The target was a Crp/Fnr family transcriptional regulator from Microcystis.

Target sequence: MREPLVTRLFQPRDPLPSRLDALWLINRGVVKVMTWDEEGEIVILGYWGENDVVGRPLSQIQPYEMQCCTSVEATCLPLERGSSLSSALCRHVQQTEHWLCSLRRDRPRLRFLKTLIQLSQKFGRPAETGQRIDIRFTHRELAEMVGMTRVSITRLINEFEQQGLISRAGGHIIVLPSADTQFHPY

Starting minibinder sequence: GPEYLLVRFEGKKFVVAREDGEVSLLPPKKPSEEVKPSDINASPADLSKYSKEDVAAIEKVLEYVKKQ

Modelled complex:
Amino acid sequence: MREPLVTRLFQPRDPLPSRLDALWLINRGVVKVMTWDEEGEIVILGYWGENDVVGRPLSQIQPYEMQCCTSVEATCLPLERGSSLSSALCRHVQQTEHWLCSLRRDRPRLRFLKTLIQLSQKFGRPAETGQRIDIRFTHRELAEMVGMTRVSITRLINEFEQQGLISRAGGHIIVLPSADTQFHPY
Amino acid sequence: GPEYLLVRFEGKKFVVAREDGEVSLLPPKKPSEEVKPSDINASPADLSKYSKEDVAAIEKVLEYVKKQ
Repeated sequence: MREPLVTRLFQPRDPLPSRLDALWLINRGVVKVMTWDEEGEIVILGYWGENDVVGRPLSQIQPYEMQCCTSVEATCLPLERGSSLSSALCRHVQQTEHWLCSLRRDRPRLRFLKTLIQLSQKFGRPAETGQRIDIRFTHRELAEMVGMTRVSITRLINEFEQQGLISRAGGHIIVLPSADTQFHPY
Repeated sequence: GPEYLLVRFEGKKFVVAREDGEVSLLPPKKPSEEVKPSDINASPADLSKYSKEDVAAIEKVLEYVKKQ
């Protein structure tokens, strides 16, 4: 006998409730997961979207908050709901590992460019000139995401635009095809 | 204000309103239509129009949501 699966609707900036025995499957929208240090500085643990899972059972970090970046539709899934979660859990680990490697290996400019490319692949839609990141990230949010200052993010965005690696329209960043081919990762 | 939940149970979808510990089922739109947030403003469903099997499922859903 299977228990009901409950899907809830959330507004931007709403927290997802934390449960020790359940995860949230994101059906639509974007959720950021964050913690903060003793001085209140935000550390982003990840950004998660359609078909991803998030939740308290995935982390031992405190404090721990899941906040909606957009309107969100998410389904509460008890942990004992079996194999349907294995693919999403694998992707969660894979994304976390890519993030960790980039933070440790990449110089700041390359780290930010790679992050924009990854956001366009994960949250992007085709546009006339490239891949539009469908979320309006503030420069502060991007700074928190990549561990840089807001001033550095603003400078790099202007440089990337001048170099034809990105463009901007209506508060959205569009990643242009040259971003992948302009830089050789060493 | 009231909270609206989409519940999947036994292969069916239900929209449930919850406010101050009270729960009620909202009626579905046309059979082929997707349930959307805009459905939230509908009047509560008339359970006398459902089969005995459907009412049993609905009552389990309402009880579950009330206990959440």

All structures and binding outcomes described here were predicted by computer, and none was measured.

The first design changed the binder from V to I at position 15, I to M at position 40 and Y to H at position 64. It was a poorer predicted binder than the starting sequence, which was kept. In the binder's second helix, Y64 had rested against target E3, P4 and V6, while the other two positions had no stable contact. Histidine may have covered that largely nonpolar patch less well, but the variant could not be placed reliably on the target.

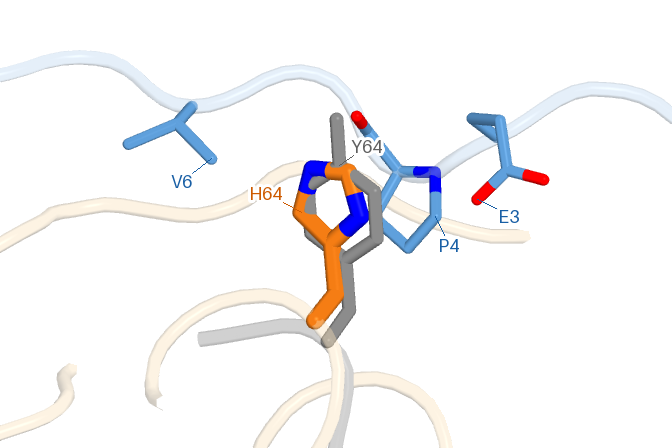
Y to H at binder position 64, with the old side chain in gray, the new one in orange and target E3, P4 and V6 in blue. Dashes in these pictures mark polar contacts in a single prediction; only those that persist from model to model count as bonds in the text.

The second design carried L to Y at position 6, A to K at position 17 and P to A at position 31. It scored above the start and became the parent sequence. On the binder's first strand, Y6 kept the backbone hydrogen bond to target T7 and added packing against target L9, while positions 17 and 31 stayed out of the interface. Binder Y64 also gained a hydrogen bond to target E3, and binder P37 left target L9. No single mutation could be credited.

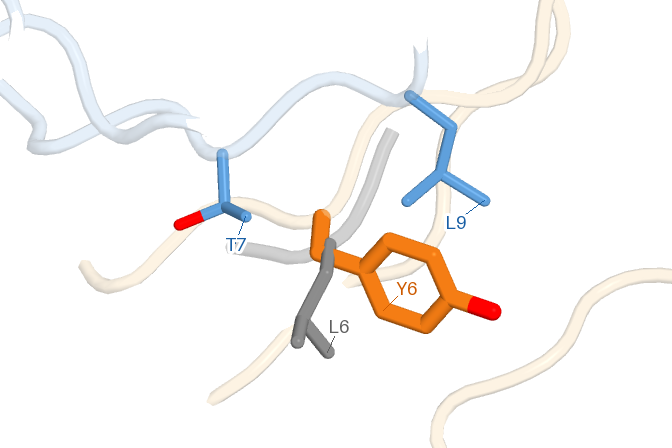
L to Y at binder position 6, beside target T7 and L9.

Next came E to W at position 3, R to H at position 8 and E to L at position 10. Together they were predicted to weaken binding greatly and were dropped. Binder E3 had formed a salt bridge with target R8, and binder R8 a backbone hydrogen bond with target L5; the loop residue at position 10 had no regular partner. Tryptophan cannot make that salt bridge, a plausible cost, although the modelled complex was too uncertain to show new contacts.

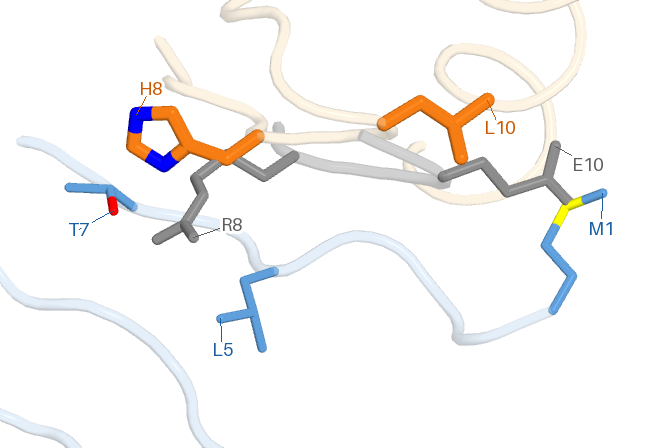
R to H at binder position 8 and E to L at position 10, with target M1, L5 and T7.

The fourth design combined Y to L at position 6, V to I at position 15, I to M at position 40 and A to L at position 57. This was a better predicted binder and became the parent sequence. In the binder's first helix, M40 lay against target L9, F10 and Q11, where isoleucine had made no lasting contact. Binder I15 just grazed target L9, and position 57 remained uninvolved. The restored binder L6 held both target T7 and L9, so those contacts did not require tyrosine.

The strand pairing also lengthened through a backbone hydrogen bond from binder Y4 to target L9. Binder R8 gained a salt bridge with target E73, and binder R18 no longer sat near the like charge of target R8. Since I15 and M40 had also appeared in the first design, histidine at position 64 now looked the likelier liability there, though the backgrounds differed.

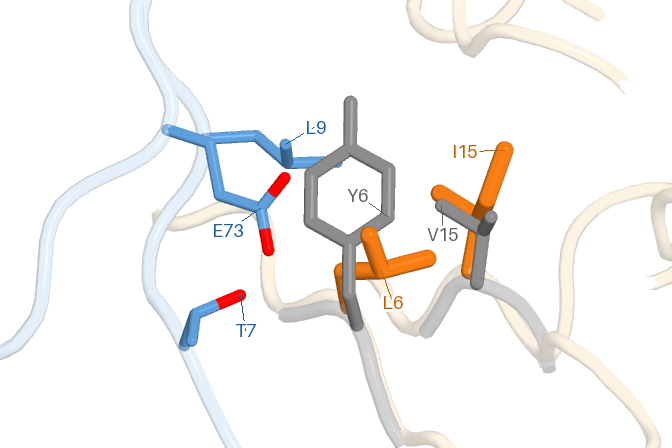
Y to L at binder position 6 and V to I at position 15, with target T7, L9 and E73 and the old binder superposed on the new pose.

The fifth design introduced K to E at position 17, A to P at position 31 and K to E at position 36. It scored far below the parent sequence and was set aside. None of these residues consistently touched the target before or after, and the only contact change was added packing of binder Y64 against target E3. The two charge reversals made the binder more negative, but the contacts did not explain the loss.

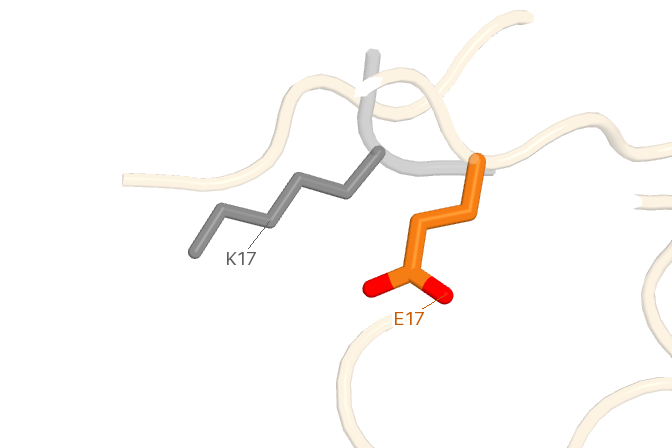
K to E at binder position 17, with no target residue close enough to draw.

Three loop mutations followed: P to A at position 27, K to Y at position 29 and S to N at position 32. They were expected to help binding and were carried forward. Neither the old nor the new residues engaged the target. Binder I15 settled against target L9, while binder V35 lost its contact with that leucine and binder N41 its hydrogen bond to target Q11. An indirect effect through loop shape was possible, but the interface offered no clear reason.

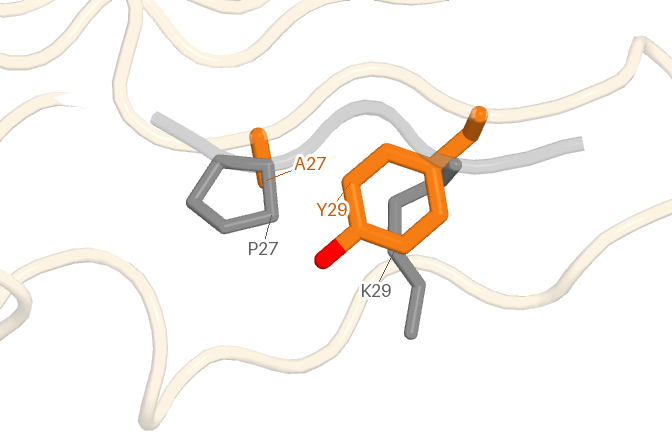
P to A at binder position 27 and K to Y at position 29, with no target residue near enough to show.

The seventh design paired K to P at position 30 with M to V at position 40. The pair was predicted to strengthen binding and entered the parent sequence. Binder M40 had been touching target L9 and Q11, whereas valine touched only the leucine, from which binder I15 eased away. Position 30 had no steady partner in either form. A compact side chain may have sufficed at position 40, or proline may have stiffened the loop; the two effects were not separated.

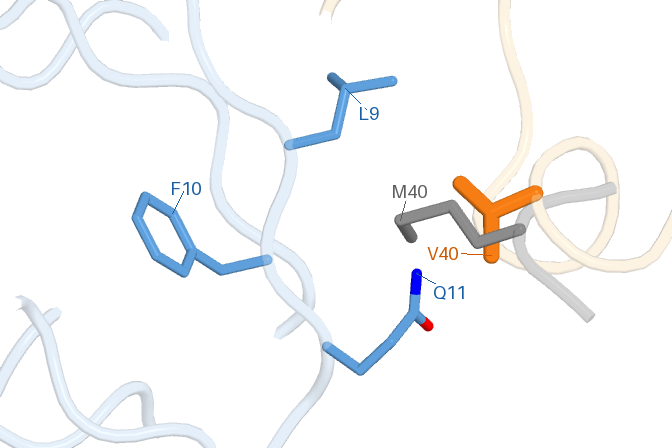
M to V at binder position 40, with target L9, F10 and Q11.

With L to N at position 5, R to L at position 8 and Y to I at position 64, the eighth design was a much poorer predicted binder and was not kept. Binder L5 had nestled against target V6 and R8, but the polar asparagine only brushed that strand. Leucine at position 8 preserved the backbone bond to target L5 and packed against it, yet gave up the salt bridge to target E73. Binder I64 reached target P4 but no longer V6. Any of these losses could have contributed.

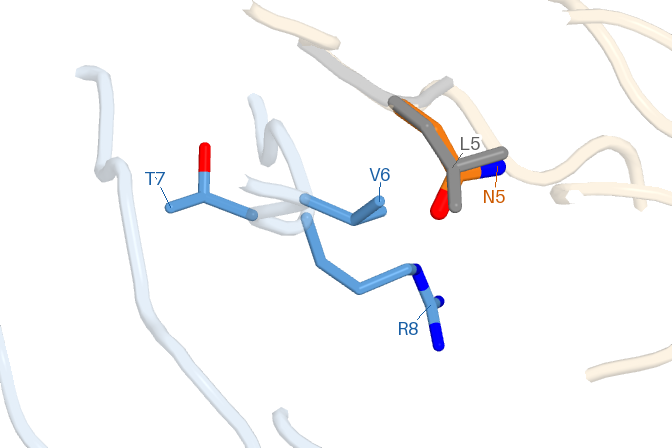
L to N at binder position 5, opposite target V6, T7 and R8.

The ninth design made two mutations, R to K at position 8 and P to E at position 37. These were expected to hurt binding severely, so the parent sequence stood. Lysine kept the positive charge and the backbone bond to target L5, but lay against that leucine without bridging to target E73, perhaps for want of arginine's reach. Binder P37 had made a backbone hydrogen bond to target Q11 and leaned on target S71; glutamate traded both for contact with target P12. Either mutation might have been responsible.

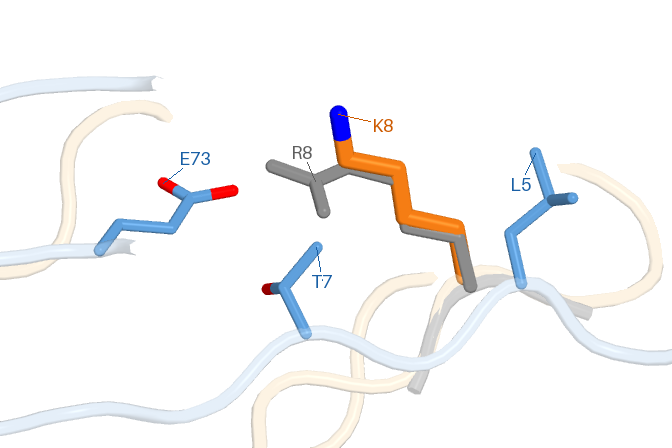
R to K at binder position 8, with target L5, T7 and E73.

Then came N to D at position 32, V to I at position 40 and L to Y at position 47. This design scored below the parent sequence and was discarded. Binder I40 retained target L9 and added Q11, binder V35 returned to target L9, and the two mutated loop positions remained outside the interface. The extra packing did not account for the decline.

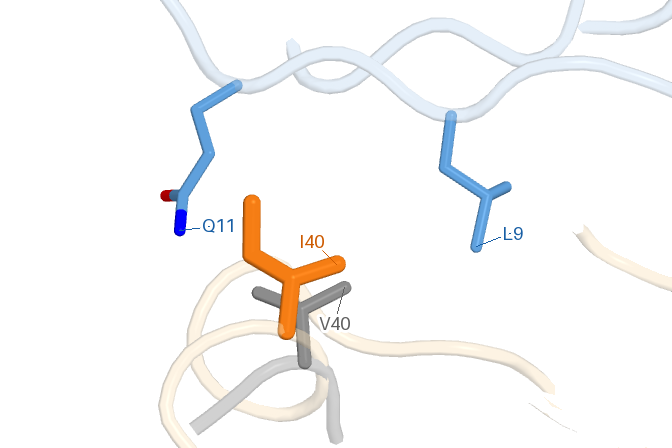
V to I at binder position 40, beside target L9 and Q11.

The eleventh design altered the first strand with L to K at position 5, L to M at position 6 and F to V at position 9. Predicted binding was far weaker, and none was retained. In the parent sequence, binder L5 had covered target V6 and R8, binder L6 target L9, and binder F9 target E3 and P4. No dependable arrangement emerged for the variant, so repulsion between lysine and target R8, or lost aromatic packing, could only be inferred.

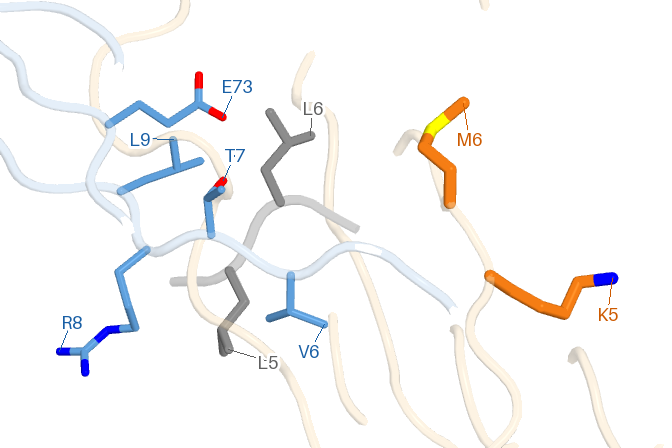
L to M at binder position 6 and L to K at position 5, overlaid on the earlier design's pose with target V6, T7, R8, L9 and E73.

The twelfth design took E to Q at position 3, Y to F at position 4 and Y to F at position 64. It scored far below the parent sequence, which stayed in place. Neutral binder Q3 lost the salt bridge to target R8, and binder F4 lacked the backbone bond to target L9. The salt bridge from binder R8 to target E73 disappeared too, as did packing of binder L6 against target L9. Binder F64 still covered target P4 and V6 and added E3, suggesting that the trouble lay more in a loosened first strand.

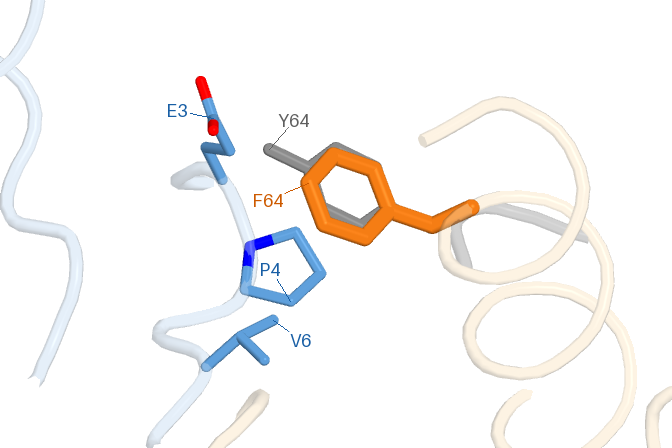
Y to F at binder position 64, with target E3, P4 and V6 and the old binder superposed on the new pose.

Another design brought together Y to K at position 29, P to K at position 30, N to G at position 32 and V to F at position 40. It was a far poorer predicted binder and went no further. Binder F40 met target L9 as valine had, and the loop positions still made no stable contact, but binder P37 lost both target Q11 and S71. The bulky ring or a more flexible loop may have shifted the binder's first helix.

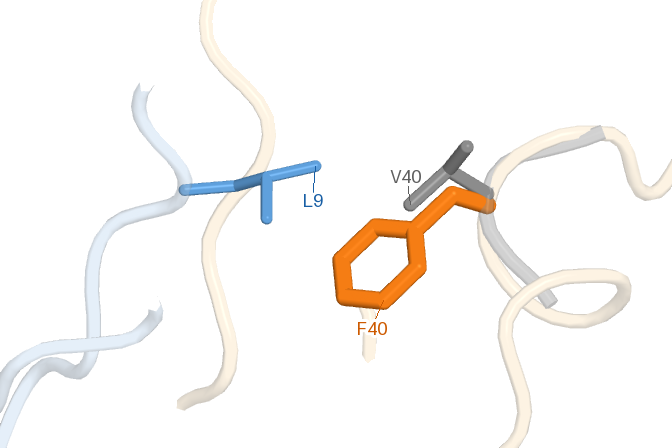
V to F at binder position 40 near target L9, with the old binder superposed on the new pose.

In the fourteenth design, L to H at position 6 accompanied P to T at position 37. These mutations were predicted to weaken binding sharply and were left behind. Binder L6 had bonded to the backbone of target T7 and packed against target L9, while binder P37 had engaged target Q11 and S71. More polar side chains may have suited these packing roles poorly, though the variant's placement was too doubtful to tell.

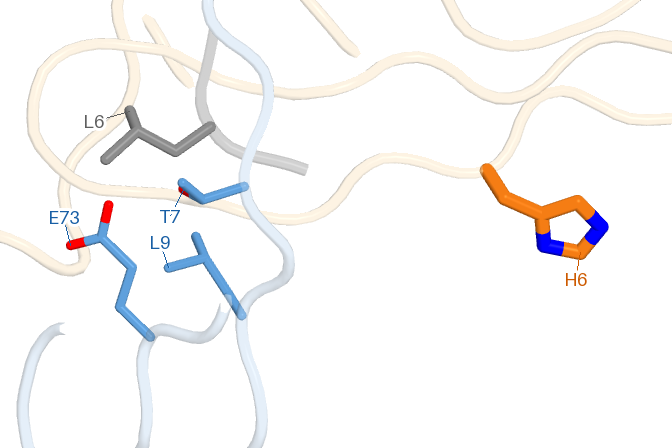
L to H at binder position 6, overlaid on the earlier design's pose with target T7, L9 and E73.

The fifteenth design carried F to H at position 9, I to M at position 15 and Y to M at position 64. The set was expected to hurt binding greatly and was not adopted. Binder F9 and Y64 had together covered target E3, P4 and V6, while binder I15 only skimmed target L9. Phenylalanine and tyrosine rings stack well on proline, so replacing both may have undone that packing, but there was no trustworthy complex to inspect.

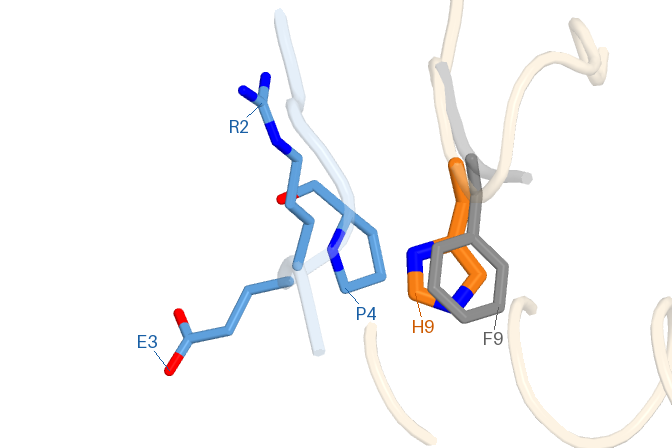
F to H at binder position 9, overlaid on the earlier design's pose with target R2, E3 and P4.

The best overall was the seventh design, a far better predicted binder than the start, with a confidently modelled interface. It differed from the start by carrying I15, K17, A27, Y29, P30, A31, N32, V40 and L57.

Final sequence: GPEYLLVRFEGKKFIVKREDGEVSLLAPYPANEEVKPSDVNASPADLSKYSKEDVALIEKVLEYVKKQ

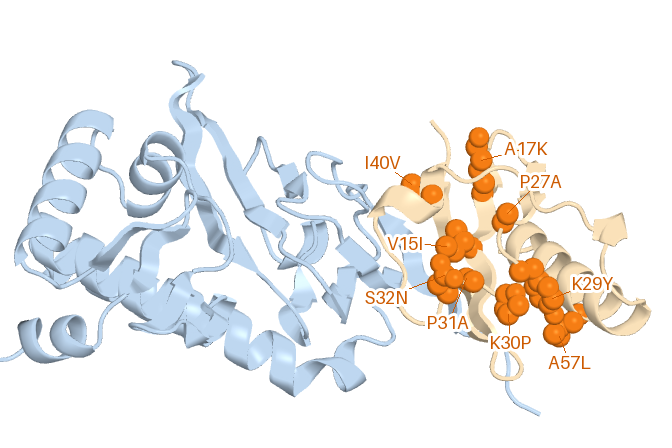
The whole final complex, with the target in pale blue, the binder in pale orange and side chains that differ from the start as orange spheres.

The predictions favored a binder strand paired along the target's, with backbone hydrogen bonds from binder Y4, L6 and R8 to target L9, T7 and L5 respectively. They favored an acid at binder position 3 facing target R8, arginine at position 8 reaching target E73, and hydrophobic side chains at positions 5 to 7 over target V6 and L9, with leucine or tyrosine serving at position 6. Aromatic binder F9 and Y64 around target P4, binder P37 beside target Q11 and S71, and valine or methionine at position 40 against target L9 completed the interface.

The predictions disfavored designs that broke the salt bridges, put polar residues at binder positions 5 or 6, or replaced binder F9, P37 or Y64. Mutations outside the interface also mattered in both directions, and added contacts did not guarantee a gain. Because every design changed several residues at once, these preferences remained inferences from combinations.